Scientist: The target is flavodoxin from a Candidatus Lokiarchaeota archaeon.

Target sequence: MKSIIAFYTRTGNTKKVAELIEKQLNADTEEIIDKKNRSGFFGWLKSGYHATMGKTTEIGELKSDPSQYDIIILGTPNWNKRMTPAIRTYINRFKEDFKNVAIYCTAEGRGVDSLLGDLKELIGKEPIAKMGFIKKDAEENVLDIKIKEFTEKIQNSMKVD

Starting minibinder sequence: MTKEELLEKLKAQLSEVADLFGGNAEEAIEEVAEKVIEEASSDEEAFELAEQSIEVLREEAAQ

This is the structural model for those sequences.
């Protein structure tokens, strides 16, 4: 099984989760770079609006070819219950190349189901695994348990006897 | 004023742009108001930042 984690992060939270998944699956990683400046208070504000409106963006040059992977693991922070413009752009460009898909998000605590639904609708097929990682998970020391649950579901779904 | 009083006043002010968020407006406006409180050093700064936020969002929507 050849897997890659394609993710966007603004402040590093989604990357931290990607690193934990990488260790469990020995997956490749690709950080999707949004060329639009998202820093600062007004960057944050505009970003929420752009995600709400389903906007795309210009993304950086990719180092990997998603068609070469058995599974694409997509990661995005939760911006107003929607996926980020960078991840929307990536999915729009490459979804015809996706074989199997898993999805995750990072969030403060609300809107996980809506965001995972937004991702599923755009991808157009059922993910083999989905998980929301919220701020409370680290505070309550359950993050590692949830990472293991997510990665085991991926591994079990890809096992063919 | 209390944090709760400030939050409600900011939500009322920011409701001017509620239509830009569609069905997510109430939660979106509250999240912006909470972020304004976190960012500002005083109640006066919070009201100024909320007004700037309204202007920025209107400009963004007009593009």

Colleague: All structures and changes in binding here are predicted, not measured.

Scientist: The first step is L49A. The binder's Leu49 rests against the target's Phe41 and Phe42. What happens?

Colleague: The variant ranks far lower, and no reliable complex emerges. Alanine is probably too short to fill the space against those rings, so leucine stays.

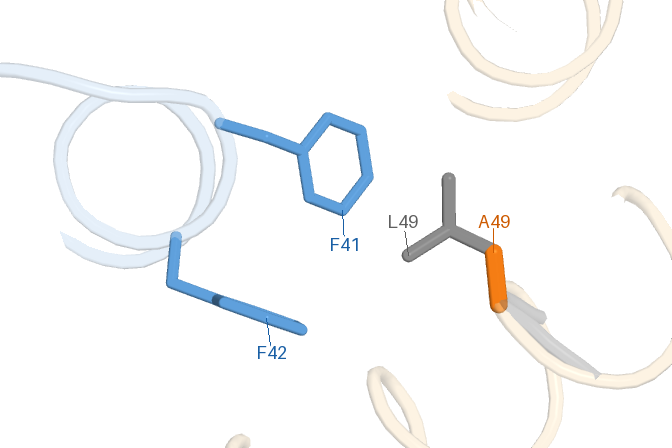
L49A laid onto the parent's pose near Phe41 and Phe42, with the old side chain gray, the new one orange and target residues blue. These views use one predicted model apiece and draw its polar contacts as dashes; the description keeps to bonds found in a majority of the models.

Scientist: What about L57F? Our Leu57 touches Leu45 and Tyr49 on the target.

Colleague: That is predicted to be harmful. Phenylalanine reaches the same partners, but its broad, rigid ring may fit less comfortably.

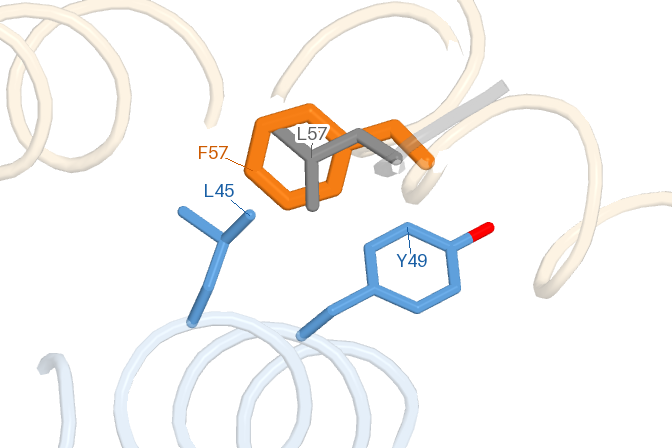
L57F with the target's Leu45 and Tyr49.

Scientist: In the binder's first helix, Phe21 lies against the target's Tyr49. How does F21T fare?

Colleague: It ranks much lower, with no dependable binding pose. Small, polar threonine presumably cannot replace the surface that one aromatic ring offers another.

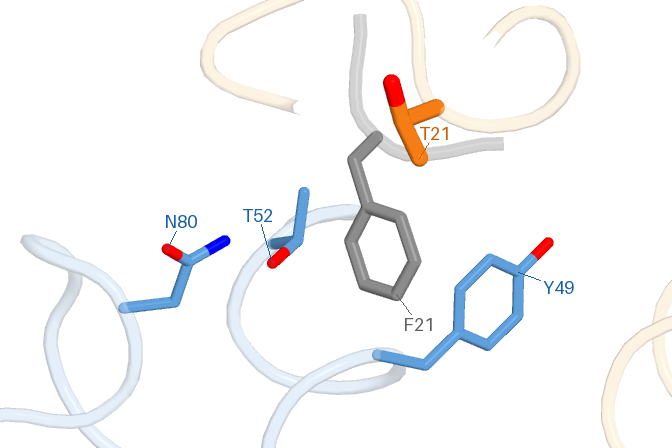
F21T on the parent's pose, with the target's Tyr49, Thr52 and Asn80.

Scientist: Our Gln52, in the third helix, contacts the target's Phe42. And Q52Y?

Colleague: It is predicted to be very harmful, leaving the binder's placement uncertain. An aromatic neighbor does not guarantee room for another ring, and tyrosine may be too bulky.

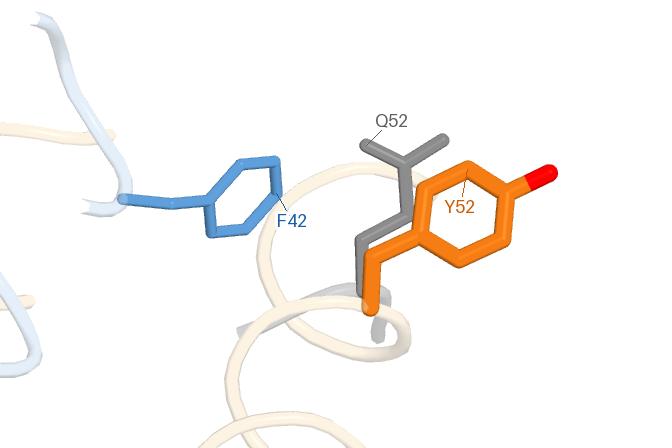
Q52Y beside the target's Phe42.

Scientist: Take L57I, again replacing our leucine against the target's Leu45 and Tyr49.

Colleague: This one is predicted to be harmless, though no gain, so leucine remains. Isoleucine keeps both contacts. Given the phenylalanine result, the site seems to prefer an aliphatic side chain of this size.

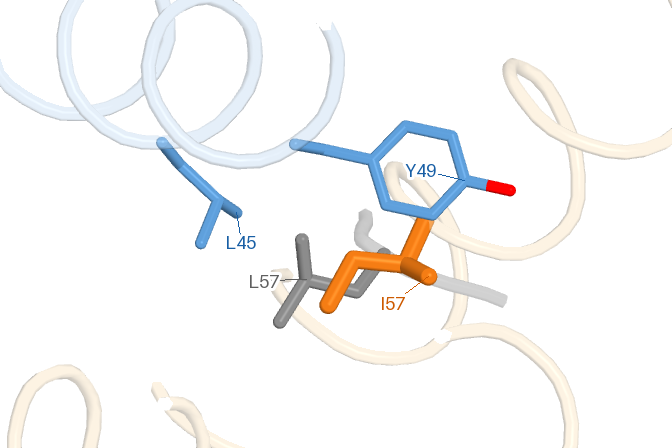
L57I with the target's Leu45 and Tyr49.

Scientist: What does F21E do to the ring we have against the target's Tyr49?

Colleague: The design ranks far lower and has no convincing pose. As with threonine, the aromatic surface is gone, and a charge is probably costly to bury there.

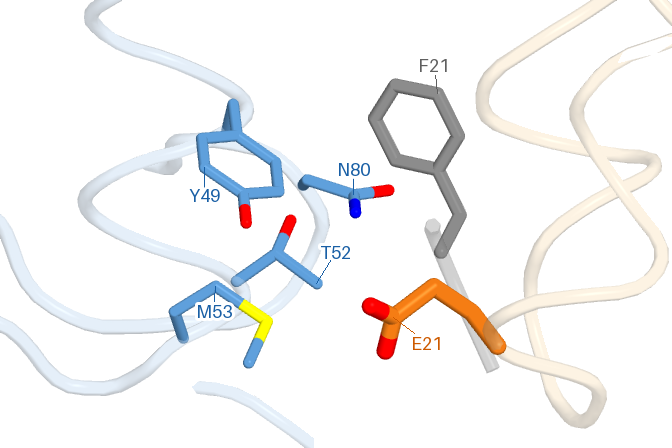
F21E on the parent's pose, with the target's Tyr49, Thr52, Met53 and Asn80.

Scientist: Q52N shortens our glutamine beside the target's Phe42. Does that matter?

Colleague: It is predicted to be highly harmful, and the complex is no longer reliably modelled. Asparagine keeps the amide but loses a methylene, so glutamine's reach may be important.

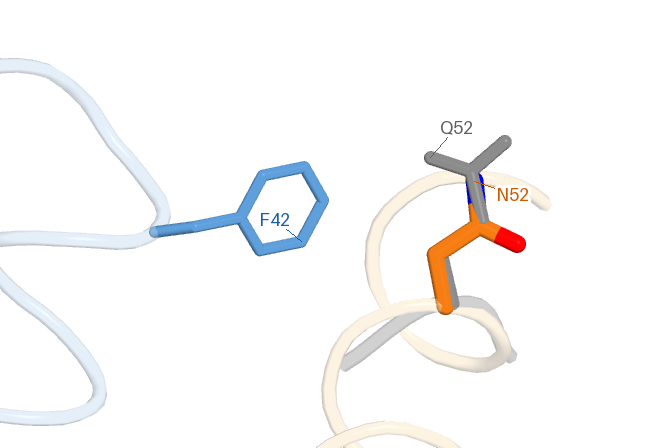
Q52N on the parent's pose, beside the target's Phe42.

Scientist: In our second helix, Ala28 only grazes Asn80 in a target loop. What about A28V?

Colleague: That ranks higher. Valine sits against Asn80, its extra methyl groups probably filling space that alanine leaves open. The parent sequence now carries A28V.

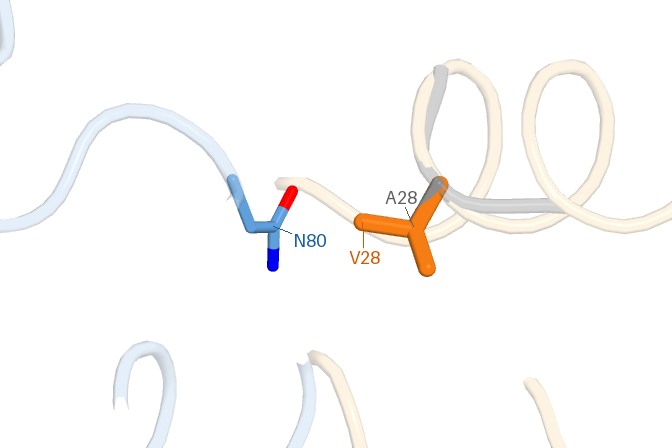
A28V beside the target's Asn80.

Scientist: On that parent, how does Q52I compare with our glutamine against the target's Phe42?

Colleague: It ranks lower, although isoleucine still touches Phe42. With tyrosine and asparagine also losing ground, the position seems to suit a long, slender, flexible side chain, so Gln52 stays.

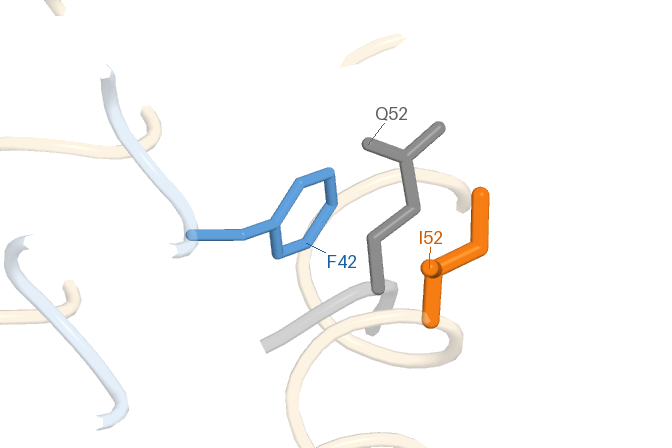
Q52I beside the target's Phe42.

Scientist: Our Lys35 lies along the target's Phe41 and Trp44. What comes of K35L?

Colleague: The prediction is that it is harmful, even though leucine touches both rings. Lysine's long carbon chain may already supply the hydrophobic contact while leaving its charged tip in water.

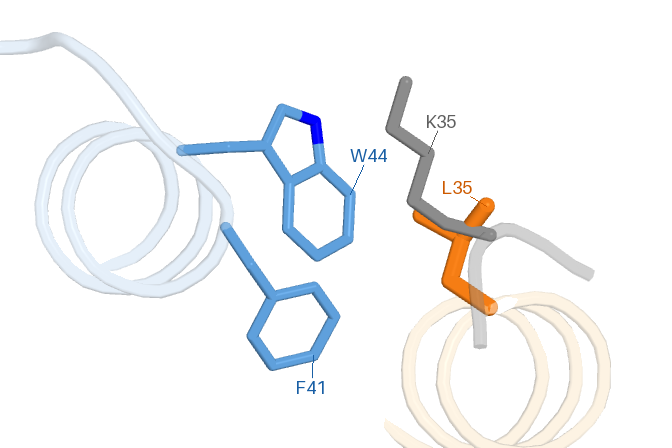
K35L with the target's Phe41 and Trp44.

Scientist: With Val28 present, our Phe21 touches the target's Thr52 as well as Tyr49. How does F21E fare in this setting?

Colleague: Again it ranks far lower, without a trustworthy pose. Val28 evidently cannot make up for exchanging the ring for a charge.

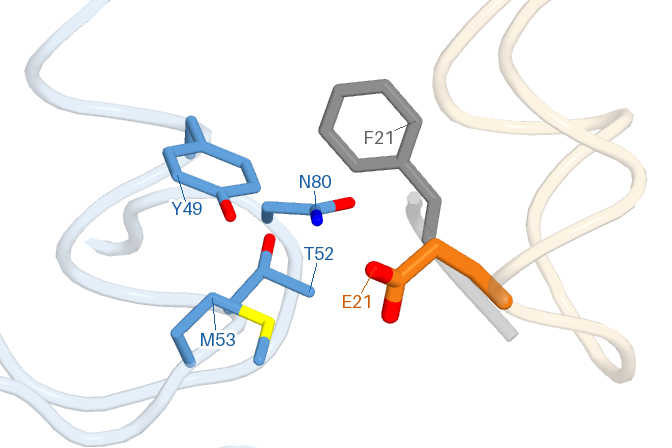
F21E on the parent's pose, with the target's Tyr49, Thr52, Met53 and Asn80.

Scientist: Next door, our Leu20 also touches the target's Tyr49. And L20A?

Colleague: It is predicted to be harmless, ranking about level. Alanine still meets Tyr49, and our Asn24 gains a hydrogen bond to the target's Asn80. Leucine's bulk seems dispensable, but the parent sequence is unchanged.

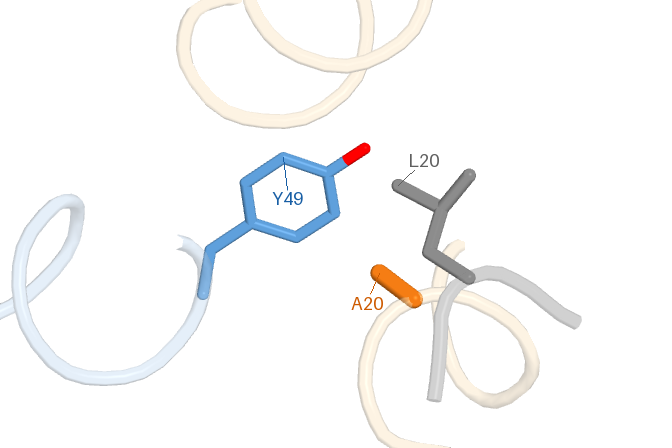
L20A beside the target's Tyr49.

Scientist: Glu31, in our second helix, just brushes the target's Trp44. What does E31N do?

Colleague: That substitution is predicted to be helpful and joins A28V in the parent sequence. Asparagine has the same marginal contact with Trp44, so the contacts do not explain the gain.

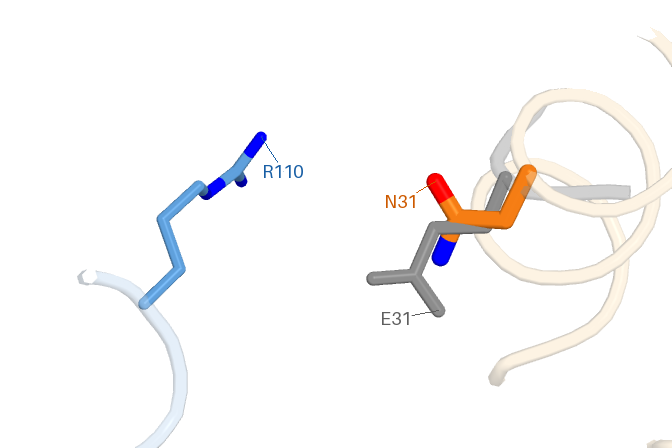
E31N with the target's Arg110.

Scientist: Our Val56 sits among the target's Phe42, Leu45 and Lys46. How about V56M?

Colleague: Methionine ranks lower and is not kept. It touches the same residues, so perhaps compact valine already fills the space and a longer chain fits awkwardly.

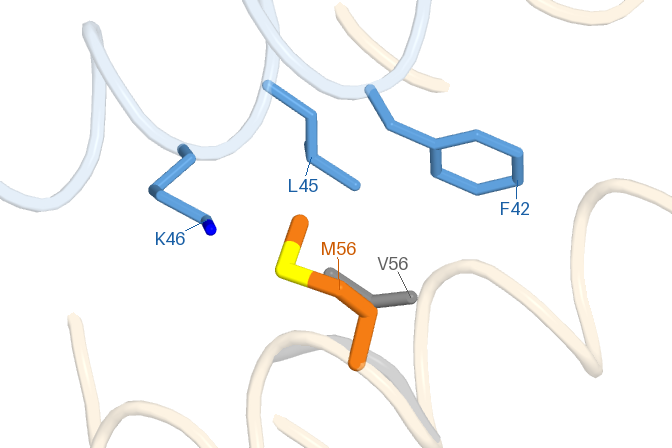
V56M with the target's Phe42, Leu45 and Lys46.

Scientist: Our Glu60 contacts the target's Lys46, Tyr49 and His50, and hydrogen bonds to that histidine. What happens with E60R?

Colleague: It is predicted to be severely harmful, and no clear pose survives. Arginine would put a positive charge near Lys46 and probably cannot reproduce the bond to His50.

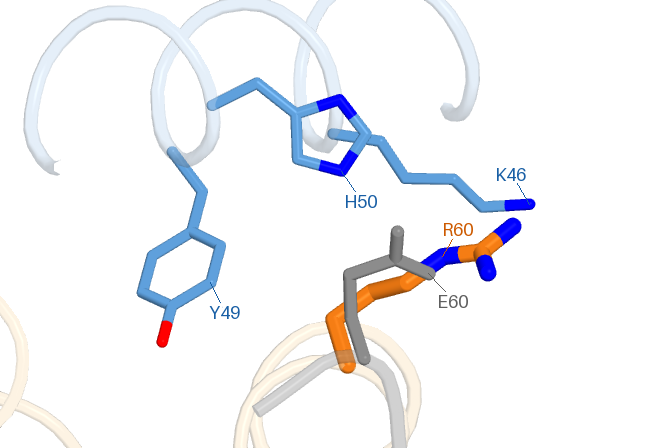
E60R on the parent's pose, with the target's Lys46, Tyr49 and His50.

Scientist: And E60L, replacing that same glutamate at the target's Lys46, Tyr49 and His50?

Colleague: It ranks lower, though less drastically. Leucine still touches Lys46 and Tyr49 but loses His50, and our Val28 loses its contact with the target's Asn80. Both substitutions suggest that the carboxylate matters, so Glu60 stays.

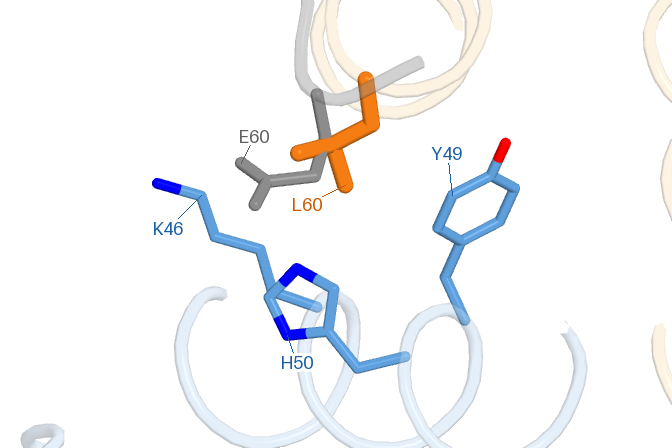
E60L with the target's Lys46, Tyr49 and His50.

Scientist: In the current parent, our Asn24 hydrogen bonds to the backbone of the target's Asn80. What about N24L?

Colleague: The variant ranks higher and becomes the parent sequence. Leucine gives up that bond but nestles against the target's Thr52, Lys81 and Arg82, probably using their nonpolar portions.

Its neighbors adjust too. Our Glu27 trades its salt bridge with Lys81 for packing against the target's Asn80 and Lys81, and our Asn31 gains a hydrogen bond to Asn80. Our Leu20 loses touch with the target's Tyr49. The gain may reflect this whole rearrangement.

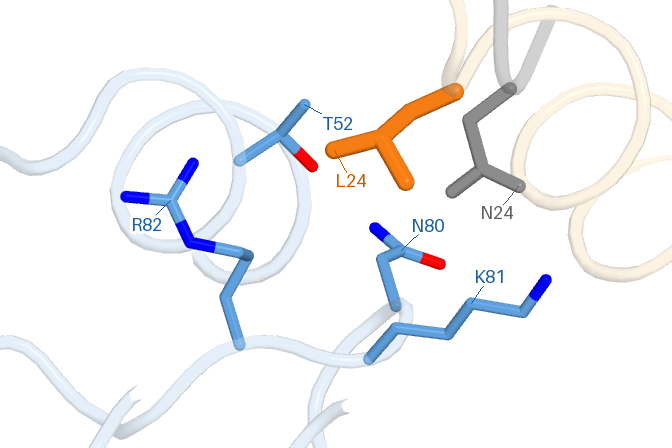
N24L with the target's Thr52, Asn80, Lys81 and Arg82.

Scientist: Our Lys3 has no lasting contact with the target. What does K3R do?

Colleague: It is predicted to be harmful, so lysine stays. Arginine makes no steady contact either, yet our Glu27 loses its packing against the target's Asn80, and our Glu34 its salt bridge with the target's Arg110. The contacts do not show why a distant substitution has that effect.

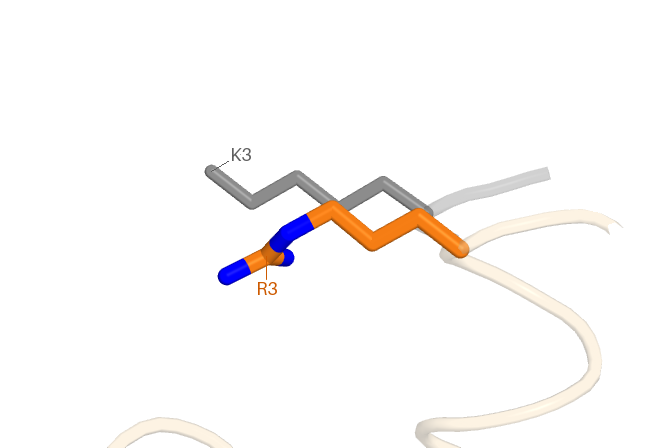
K3R, with no target residue close enough to be drawn.

Scientist: Which design comes out best overall?

Colleague: The one carrying N24L/A28V/E31N, which ranks far higher than the start and has a confidently predicted interface.

Its sequence is: MTKEELLEKLKAQLSEVADLFGGLAEEVIENVAEKVIEEASSDEEAFELAEQSIEVLREEAAQ

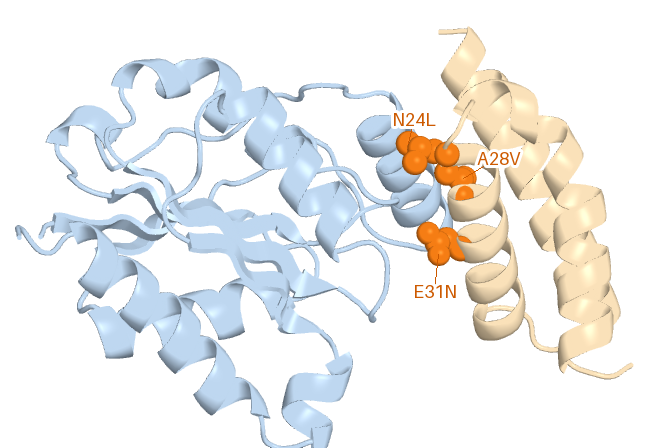
The final complex, with the target pale blue, the binder pale orange and side chains that differ from the start as orange spheres.

Scientist: So what does this target want from a binder?

Colleague: The predictions favor close hydrophobic cover for the target's helical patch of Phe41, Phe42, Trp44, Leu45 and Tyr49. On the binder, that means an aromatic ring at 21, leucine at 49, compact valine at 56, and leucine or isoleucine at 57. The binder's Val32 and Val36 also cover this patch, though no substitution tests them. Long, flexible Lys35 and Gln52 suit their places against the target's rings, and the binder's Glu60 supplies a carboxylate beside the target's Lys46 and His50.

All the predicted gains come from the binder's second helix, facing the target's loops: leucine at 24, valine at 28 and asparagine at 31. In the final model, Asn31 hydrogen bonds to the target's Asn80 and Arg110, while the binder's Glu27 and Glu34 form salt bridges with Arg110.

The predictions argue against shrinking the binder's Leu49, putting a polar residue at 21, enlarging 56 or 57, or giving up the acid at 60, especially for a positive charge. They also disfavor reshaping Gln52 or making Lys35 hydrophobic merely because aromatic residues lie nearby.